The target is a YgiT-type zinc finger protein from Bacillaceae.

Target sequence: MILAPEKNDYRVKTTCSCGNTAKRREGNSEFFIGPRKIIIKNIPHFYCSYCDKEIFDSTLGTEDLLMYAFKNNMNEVDWNEKSLYI

Starting binder sequence: HLYEKYRKKMSEEEFRKFFEKNPKLMKKILKEAREIMRERGLTEISDEQYEEILEEIFKKLNLNISEKEAPYFFAFNLPFLKKFLN

A model of the two together, with the target as the first chain:
Amino acid sequence: MILAPEKNDYRVKTTCSCGNTAKRREGNSEFFIGPRKIIIKNIPHFYCSYCDKEIFDSTLGTEDLLMYAFKNNMNEVDWNEKSLYI
Amino acid sequence: HLYEKYRKKMSEEEFRKFFEKNPKLMKKILKEAREIMRERGLTEISDEQYEEILEEIFKKLNLNISEKEAPYFFAFNLPFLKKFLN
């Protein structure tokens, strides 16, 4: 059952597909939904400095925030304010 | 590659109309694709692998998705699958 999202995000690192460690950070990231680019500000993710790759936890509901932003014709949304939108 | 090809050929307005008619289906297909990746131990997929997975999902869900419609599902799902590895 996957009806409840993660209540906390305690991971400080994860393993990148390249095999190296990706460290947790918060920052602005570009996402595409169809042909539209949307910036999510302050989103927690993991960064692999060896690949220059951002890795996002699929359980955080990021697609719902992006769908909301797209539906409302927004070019950016702030992760810290997502409860106001969805 | 295939994602860039499809993204460049669809207008934002066309994608929006398709998305607004099918938001639950688009999310369901994304969920199914993530489950297949987990079941097969895949942490990365190529555009071609995703296309094969998408066809499997259409068959599993008894969906009659035309060649004209498939690019919208591809354009919606692939960016999430490539960025959200879990």
């Amino acid at each position: 059952m996957i009806l409840a999202p993660e209540k906390n995000d305690y991971r400080v690192k994860t393993t990148c597909s390249c095999g190296n460690t990706a460290k947790r950070r918060e920052g602005n990231s570009e996402f595409f939904i169809g042909p539209r680019k949307i910036i999510i500000k302050n989103i927690p993710h993991f960064y692999c400095s060896y690949c220059d790759k951002e890795i996002f936890d699929s359980t955080l509901g990021t697609e719902d925030l992006l769908m909301y932003a797209f539906k409302n014709n927004m070019n950016e949304v702030d992760w810290n304010e997502k409860s106001l939108y969805i | 590659h295939l994602y860039e090809k499809y993204r460049k050929k669809m207008s934002e307005e066309e994608f929006r109309k398709f998305f607004e008619k099918n938001p639950k289906l688009m999310k369901k297909i994304l969920k199914e694709a993530r489950e297949i990746m987990r079941e097969r131990g895949l942490t990365e997929i190529s555009d071609e692998q995703y296309e094969e997975i998408l066809e499997e999902i259409f068959k599993k869900l008894n969906l009659n998705i035309s060649e004209k419609e498939a690019p919208y599902f591809f354009a919606f799902n692939l960016p999430f699958l490539k960025k959200f590895l879990n």

Every structure and every effect on binding described here is a computer prediction, and none has been measured.

What happens with A75L, in the binder's fourth helix?

Prediction: Binding is expected to stay about the same, so the starting binder remains the parent sequence. Ala75 only grazes the target's Gly34, and leucine does no more despite its extra length. Elsewhere, binder Met10 loses contact with target Pro35.

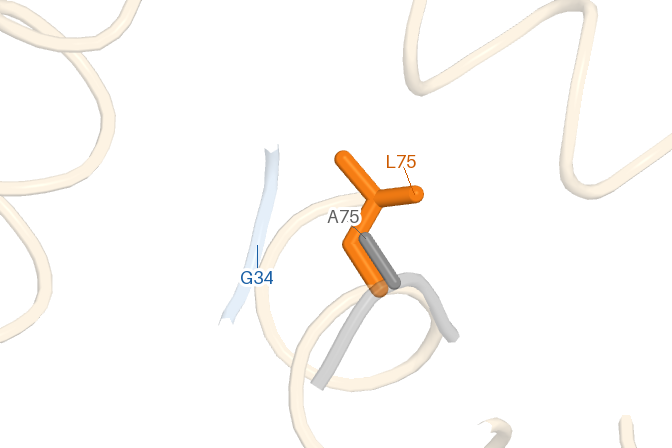
A75L beside target Gly34, with the old side chain in gray, the new one in orange and the target in blue. Here and below, any dashes link polar atoms that lie close in one sampled model; the discussion ignores those that don't recur across predictions.

How does L85I, in the binder's C-terminal tail, affect the design?

Prediction: It is expected to help, and it joins the parent sequence. Leu85 merely brushes target Phe56, whereas Ile85 nestles against the target's Arg11, Thr14, Phe46 and Ile55, and its backbone hydrogen-bonds to Phe56 and Ser58. Binder Asn86 also bonds to target Ser58, though binder Lys83 leaves target Phe31. Isoleucine branches close to the backbone and favors extended conformations, which may help the tail lie along the target.

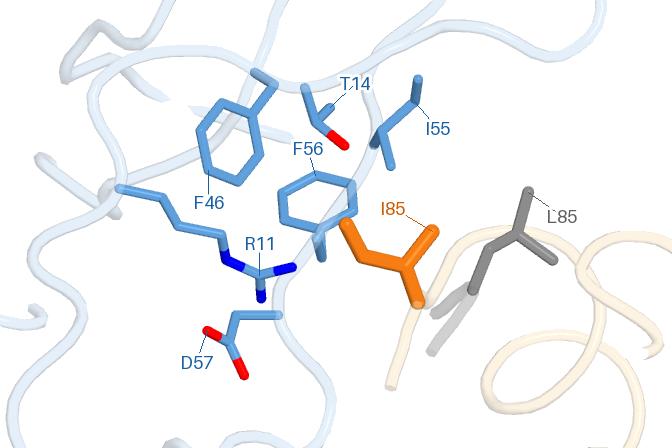
L85I among target Arg11, Thr14, Phe46, Ile55, Phe56 and Asp57.

What about E12N, in the binder's second helix?

Prediction: This design comes out behind, and Glu12 stays. The glutamate forms a salt bridge with target Arg36 and leans on target Phe70. Asparagine, shorter and uncharged, only skims the target's Pro35 and Arg36, so the missing charge pair is the likely cost.

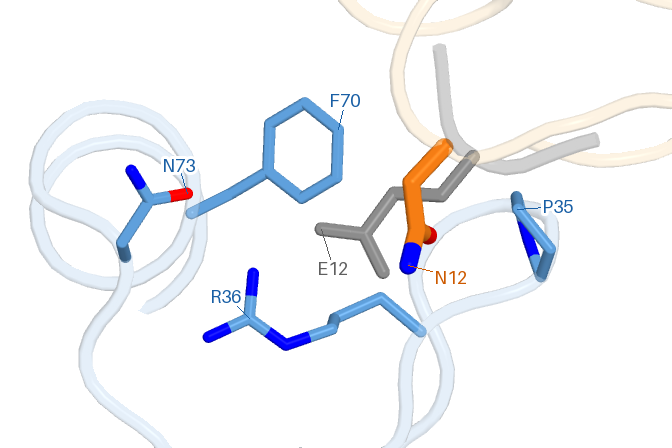
E12N with target Pro35, Arg36, Phe70 and Asn73.

How do Y3W and K27N, in the binder's first and second helices, fare together?

Prediction: The pair makes a poorer predicted binder and is dropped. Trp3 rests on target Phe32, which tyrosine hardly reaches, and binder Ala75 gains a backbone hydrogen bond to target Gly34. However, Asn27 gives up the lysine's salt bridge to target Asp64 and its contact with target Met67. That loss is a plausible cause, but the substitutions are not tested separately.

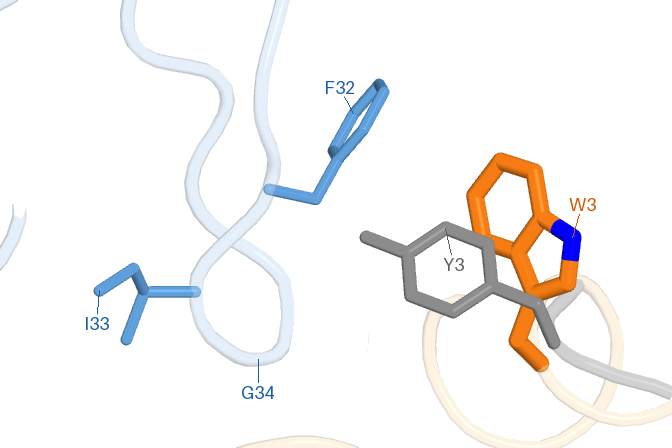
Y3W near target Phe32, Ile33 and Gly34.

What does Q49E do in the binder's third helix?

Prediction: Modelled binding is essentially unchanged, and the parent sequence keeps Gln49. Neither side chain has a lasting contact with the target, so the added negative charge has no obvious partner there.

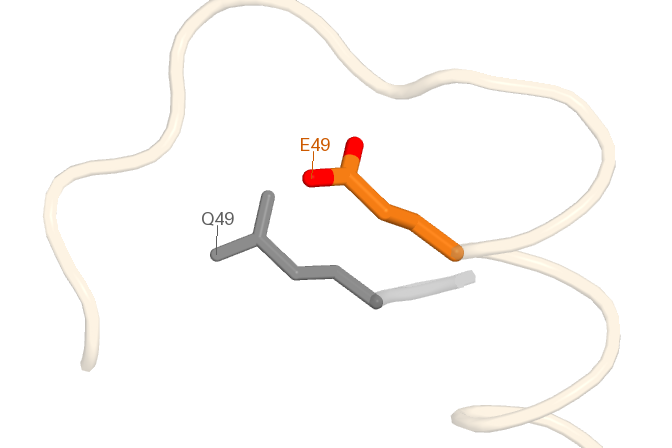
Q49E, with no target residue near enough to show.

What is the effect of R16A, in the binder's second helix?

Prediction: The design comes out roughly level and is not adopted. Arg16 hydrogen-bonds to the target's Asn73 and to the backbone of Phe70 and Lys71, while alanine retains only the packing against Phe70. The arginine also sits near the positive charge of target Arg36, so relief from repulsion may offset the lost bonds.

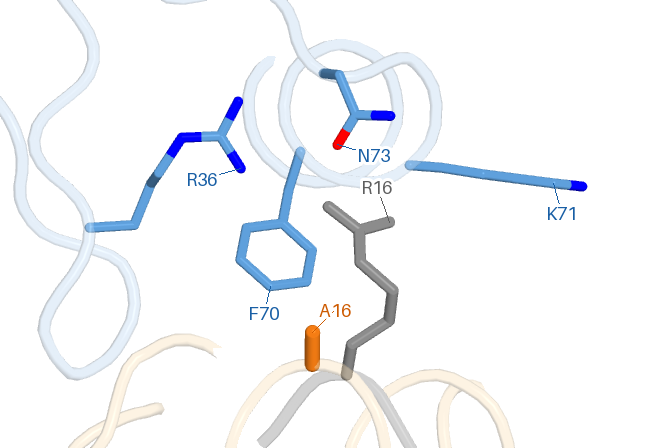
R16A with target Arg36, Phe70, Lys71 and Asn73.

And F15S, one position earlier in the binder?

Prediction: Little change in binding is expected, and Phe15 stays. Its ring covers the target's Ile33, Gly34, Pro35 and Phe70, of which serine keeps Pro35 and Phe70. Neighbors may compensate, as binder Met10 now meets target Gly34 and binder Phe19 reaches target Ile33.

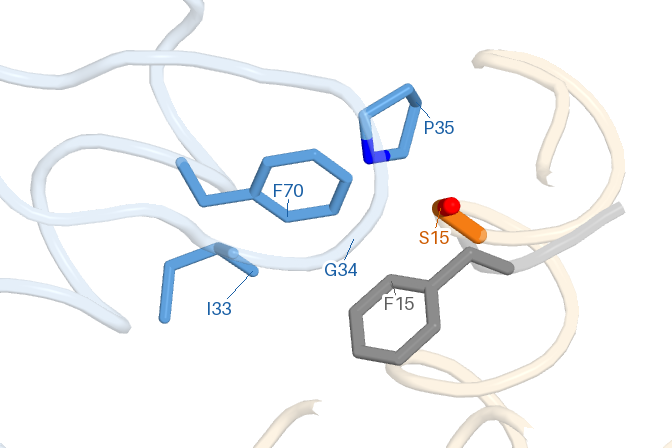
F15S against target Ile33, Gly34, Pro35 and Phe70.

What comes of pairing F76M, in the binder's fourth helix, with F84S in its tail?

Prediction: Together they are predicted to diminish binding, and neither is kept. Phe76 lies against the target's Ile33 and Met67, while methionine just grazes Gly34. Phe84 spans the target's Phe31, Phe56, Ser58 and Thr62, while serine holds only Ser58. Removing rings from these largely nonpolar patches probably explains the result, though each substitution's share is unknown.

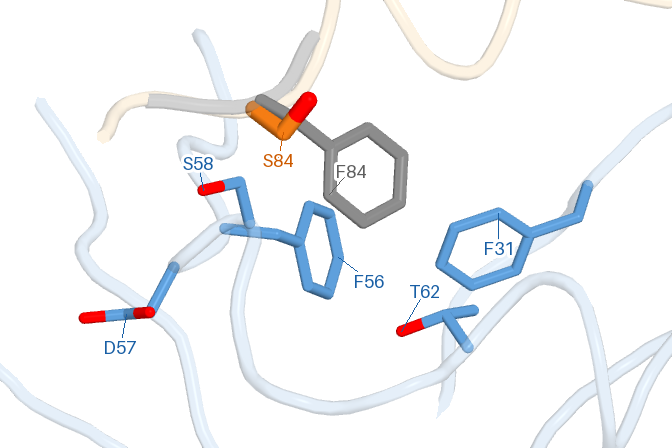
F84S with target Phe31, Phe56, Asp57, Ser58 and Thr62.

How does the binder respond to F84Y alone?

Prediction: It is predicted to bind about as well as before, and Phe84 remains. Tyrosine preserves the contacts with target Phe56 and Ser58, loses Phe31 and hydrogen-bonds to Thr62. This looks like an even trade of nonpolar contact for a polar bond.

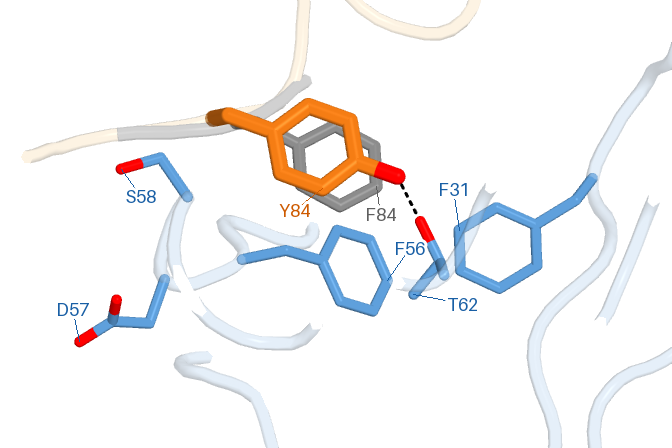
F84Y with target Phe31, Phe56, Asp57, Ser58 and Thr62.

What does A75V do in the binder's fourth helix?

Prediction: It comes out far ahead and enters the parent sequence. Valine settles against target Gly34, which alanine scarcely reaches, and the backbone of binder Asn86 gains a hydrogen bond to target Arg11. Glycine leaves the target's backbone exposed, and a compact, branched side chain may fit that surface well. Since leucine makes no difference here, shape seems to matter more than added hydrophobicity.

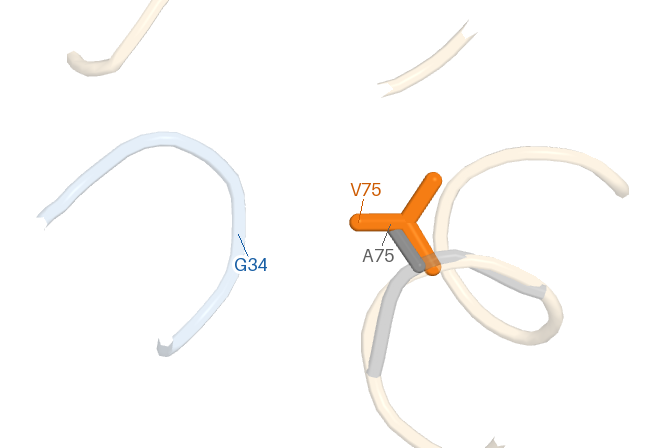
A75V beside target Gly34.

What if I85L returns the binder's tail to its original sequence?

Prediction: The reversal is expected to hurt, so Ile85 stays. Leucine keeps the contact with target Ile55 and the backbone pairing with Phe56, but lets go of Thr14 and Ser58. Binder Asn86 also loses its bonds to target Arg11 and Ser58. This supports the idea that isoleucine positions the whole tail.

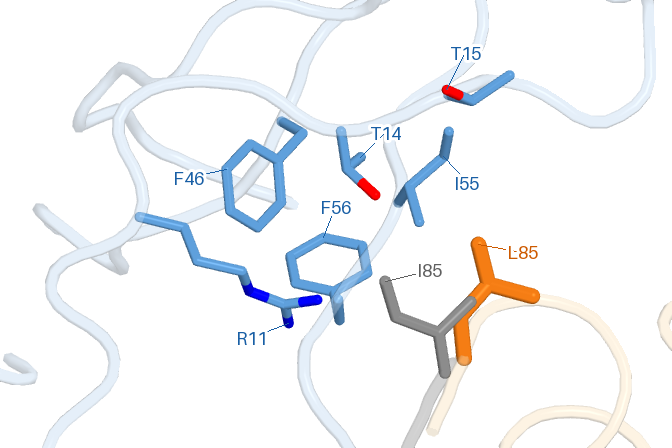
I85L among target Arg11, Thr14, Thr15, Phe46, Ile55 and Phe56.

How does L30Y, in the binder's second helix, turn out?

Prediction: The design is a poorer predicted binder and is set aside. Tyrosine lies against target Glu63 just as leucine does, so the local contacts offer no explanation. Farther off, binder Arg7 and Met10 lose target Phe32 and Pro35, respectively, which may mean that the larger ring shifts the binder.

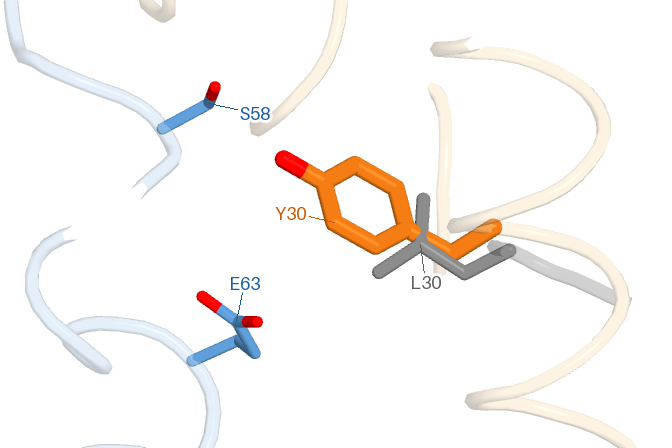
L30Y near target Ser58 and Glu63.

And L30V, at the same binder position?

Prediction: Valine is also predicted to bind worse, leaving Leu30 in place. The shorter side chain makes only glancing contact with target Glu63. Taken with the tyrosine result, this suggests that leucine supplies enough reach without excess bulk.

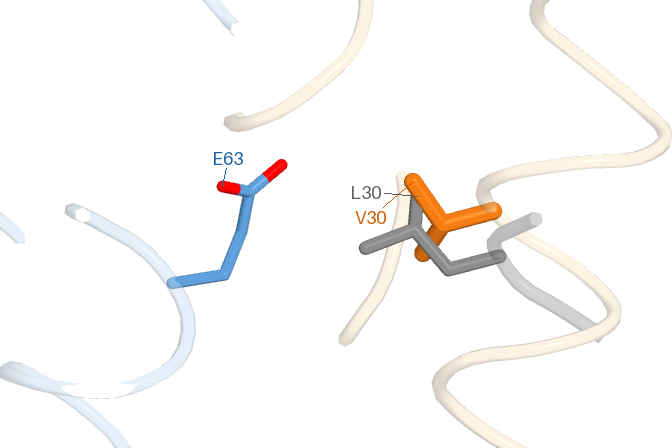
L30V near target Glu63.

What follows from F80I, in the binder's fourth helix, combined with F84I?

Prediction: The combination comes out behind and is discarded. Phe80 touches the target's Ile33, Glu63 and Leu66, but isoleucine reaches only Leu66. Ile84 retains the partners of Phe84, although nearby binder Lys83 loses its backbone bond to target Phe56 and binder Ile85 leaves target Thr14. Position 80 is a reasonable suspect, but this design cannot separate the two.

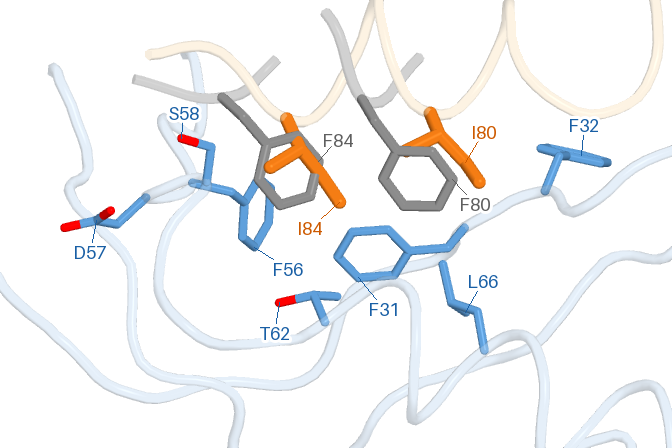
F80I and F84I with target Phe31, Phe32, Phe56, Ser58, Thr62 and Leu66.

What about E44T, in the loop between the binder's second and third helices?

Prediction: No real change in binding is expected, and the parent sequence stands. Glu44 hydrogen-bonds to target Ser17, whereas threonine finds no stable partner. That bond appears to be worth little, perhaps because water can readily replace it.

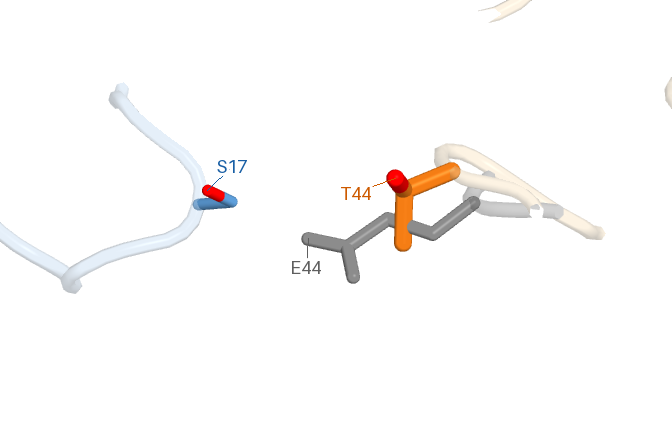
E44T near target Ser17.

How does the binder fare with F80V on its own?

Prediction: It is predicted to bind far worse, and Phe80 is retained. In place of the ring's close fit with target Ile33, Glu63 and Leu66, valine makes only faint contact with Phe32, Glu63 and Leu66. The binder's Arg7, Met10 and Ile85 lose contacts too. As with isoleucine, a smaller branched side chain seems unable to fill this space.

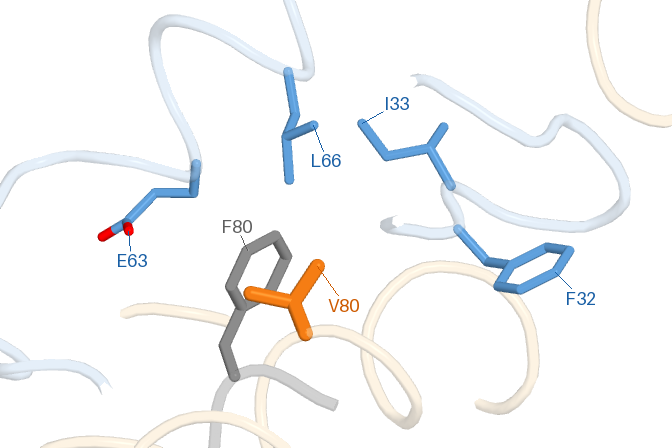
F80V with target Phe32, Ile33, Glu63 and Leu66.

What happens when R34K, in the binder's second helix, accompanies F84Y?

Prediction: The pair is expected to hurt badly and is not carried forward. Lys34 preserves the salt bridge to target Glu63. Tyr84 loses target Phe31 and Thr62, this time with no hydrogen bond in exchange, and binder Phe80 slips off target Ile33. F84Y alone is neutral in an earlier parent sequence, so the cause could be R34K, the combination or the changed background.

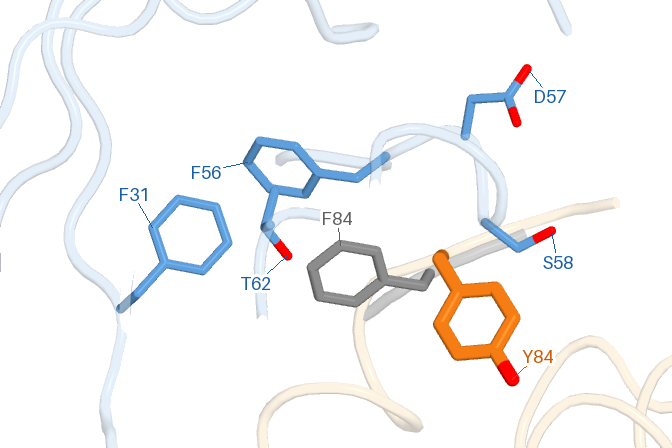
F84Y beside target Phe31, Phe56, Asp57, Ser58 and Thr62.

What is the effect of V75Y, in the binder's fourth helix?

Prediction: This design falls far behind, so Val75 stays. Tyrosine touches the target's Gly34 and Pro35 and even hydrogen-bonds to the Gly34 backbone, while binder Asn86 loses its bond to target Arg11. These contacts do not readily explain so large a drop. The ring may simply be too bulky for a spot that suits valine.

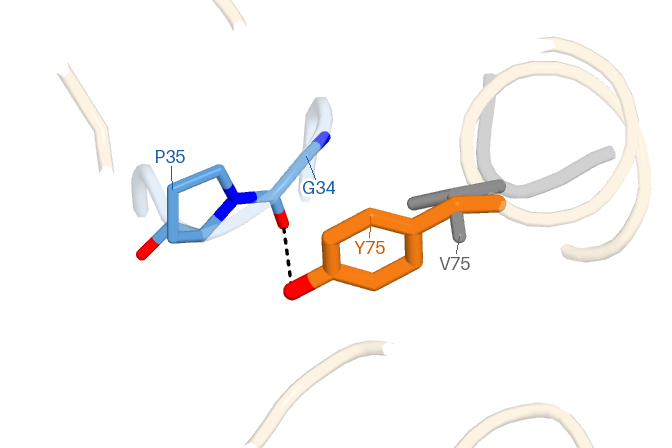
V75Y beside target Gly34 and Pro35.

How do P23S and L78Y, in the binder's second and fourth helices, fare together?

Prediction: They are predicted to boost binding greatly, and both join the parent sequence. Direct contacts do not show why: Ser23, like proline, only brushes target Met67, and neither residue at 78 steadily touches the target. Elsewhere, binder Arg34 gains target Ser58 and binder Phe84 gains target Asp57, while binder Glu12 leaves target Pro35. The substitutions may adjust how the helices sit together, but neither can be credited alone.

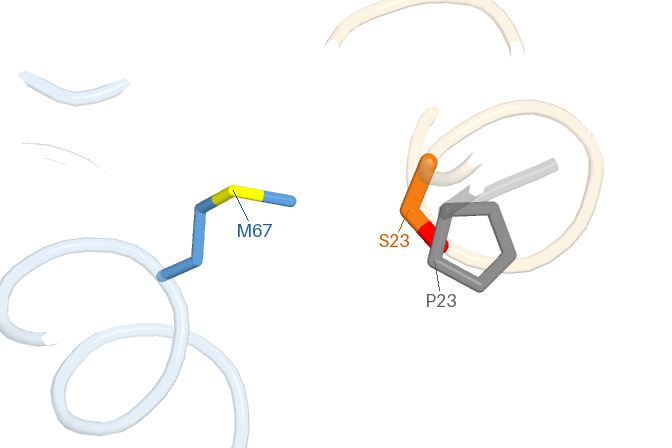
P23S near target Met67.

That design is the best overall. It carries P23S, A75V, L78Y and L85I, has a confidently modelled interface, and is a far better predicted binder than the starting sequence.

Final binder sequence: HLYEKYRKKMSEEEFRKFFEKNSKLMKKILKEAREIMRERGLTEISDEQYEEILEEIFKKLNLNISEKEAPYFFVFNYPFLKKFIN

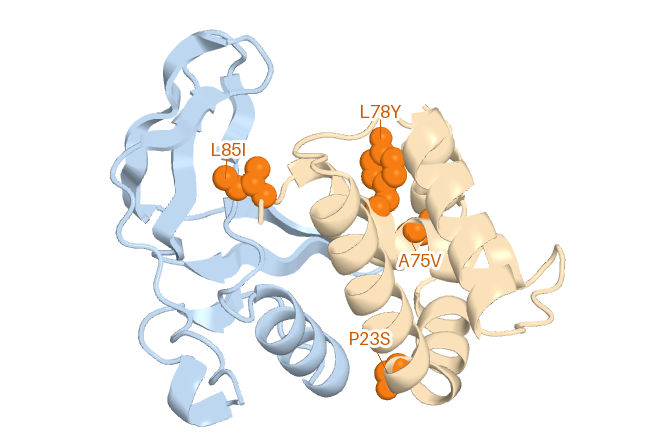
The final complex, with the target in pale blue, the binder in pale orange and the side chains that differ from the start as orange spheres.

For this target, the predictions favor an aromatic core: binder Phe80 against target Ile33, Glu63 and Leu66, supported by binder Phe76 and Phe84. They also favor valine at binder position 75, facing target Gly34, and isoleucine at 85, where the tail pairs with the backbone of target Phe56 and Ser58. On the binder's second helix, they prefer a medium-sized leucine at 30 and a negative charge at 12 opposite target Arg36. Binder Lys27 and Arg34, opposite target Asp64 and Glu63, look worth keeping, though that evidence comes from paired substitutions. Binder Ser23 and Tyr78 are favored together.

The predictions argue against shrinking binder Phe80, placing tyrosine at 75, putting tyrosine or valine at 30, restoring leucine at 85 or giving up the salt bridge at 12. Binder positions 15, 16, 44 and 49 each tolerate the substitution tried, so they appear to offer more freedom.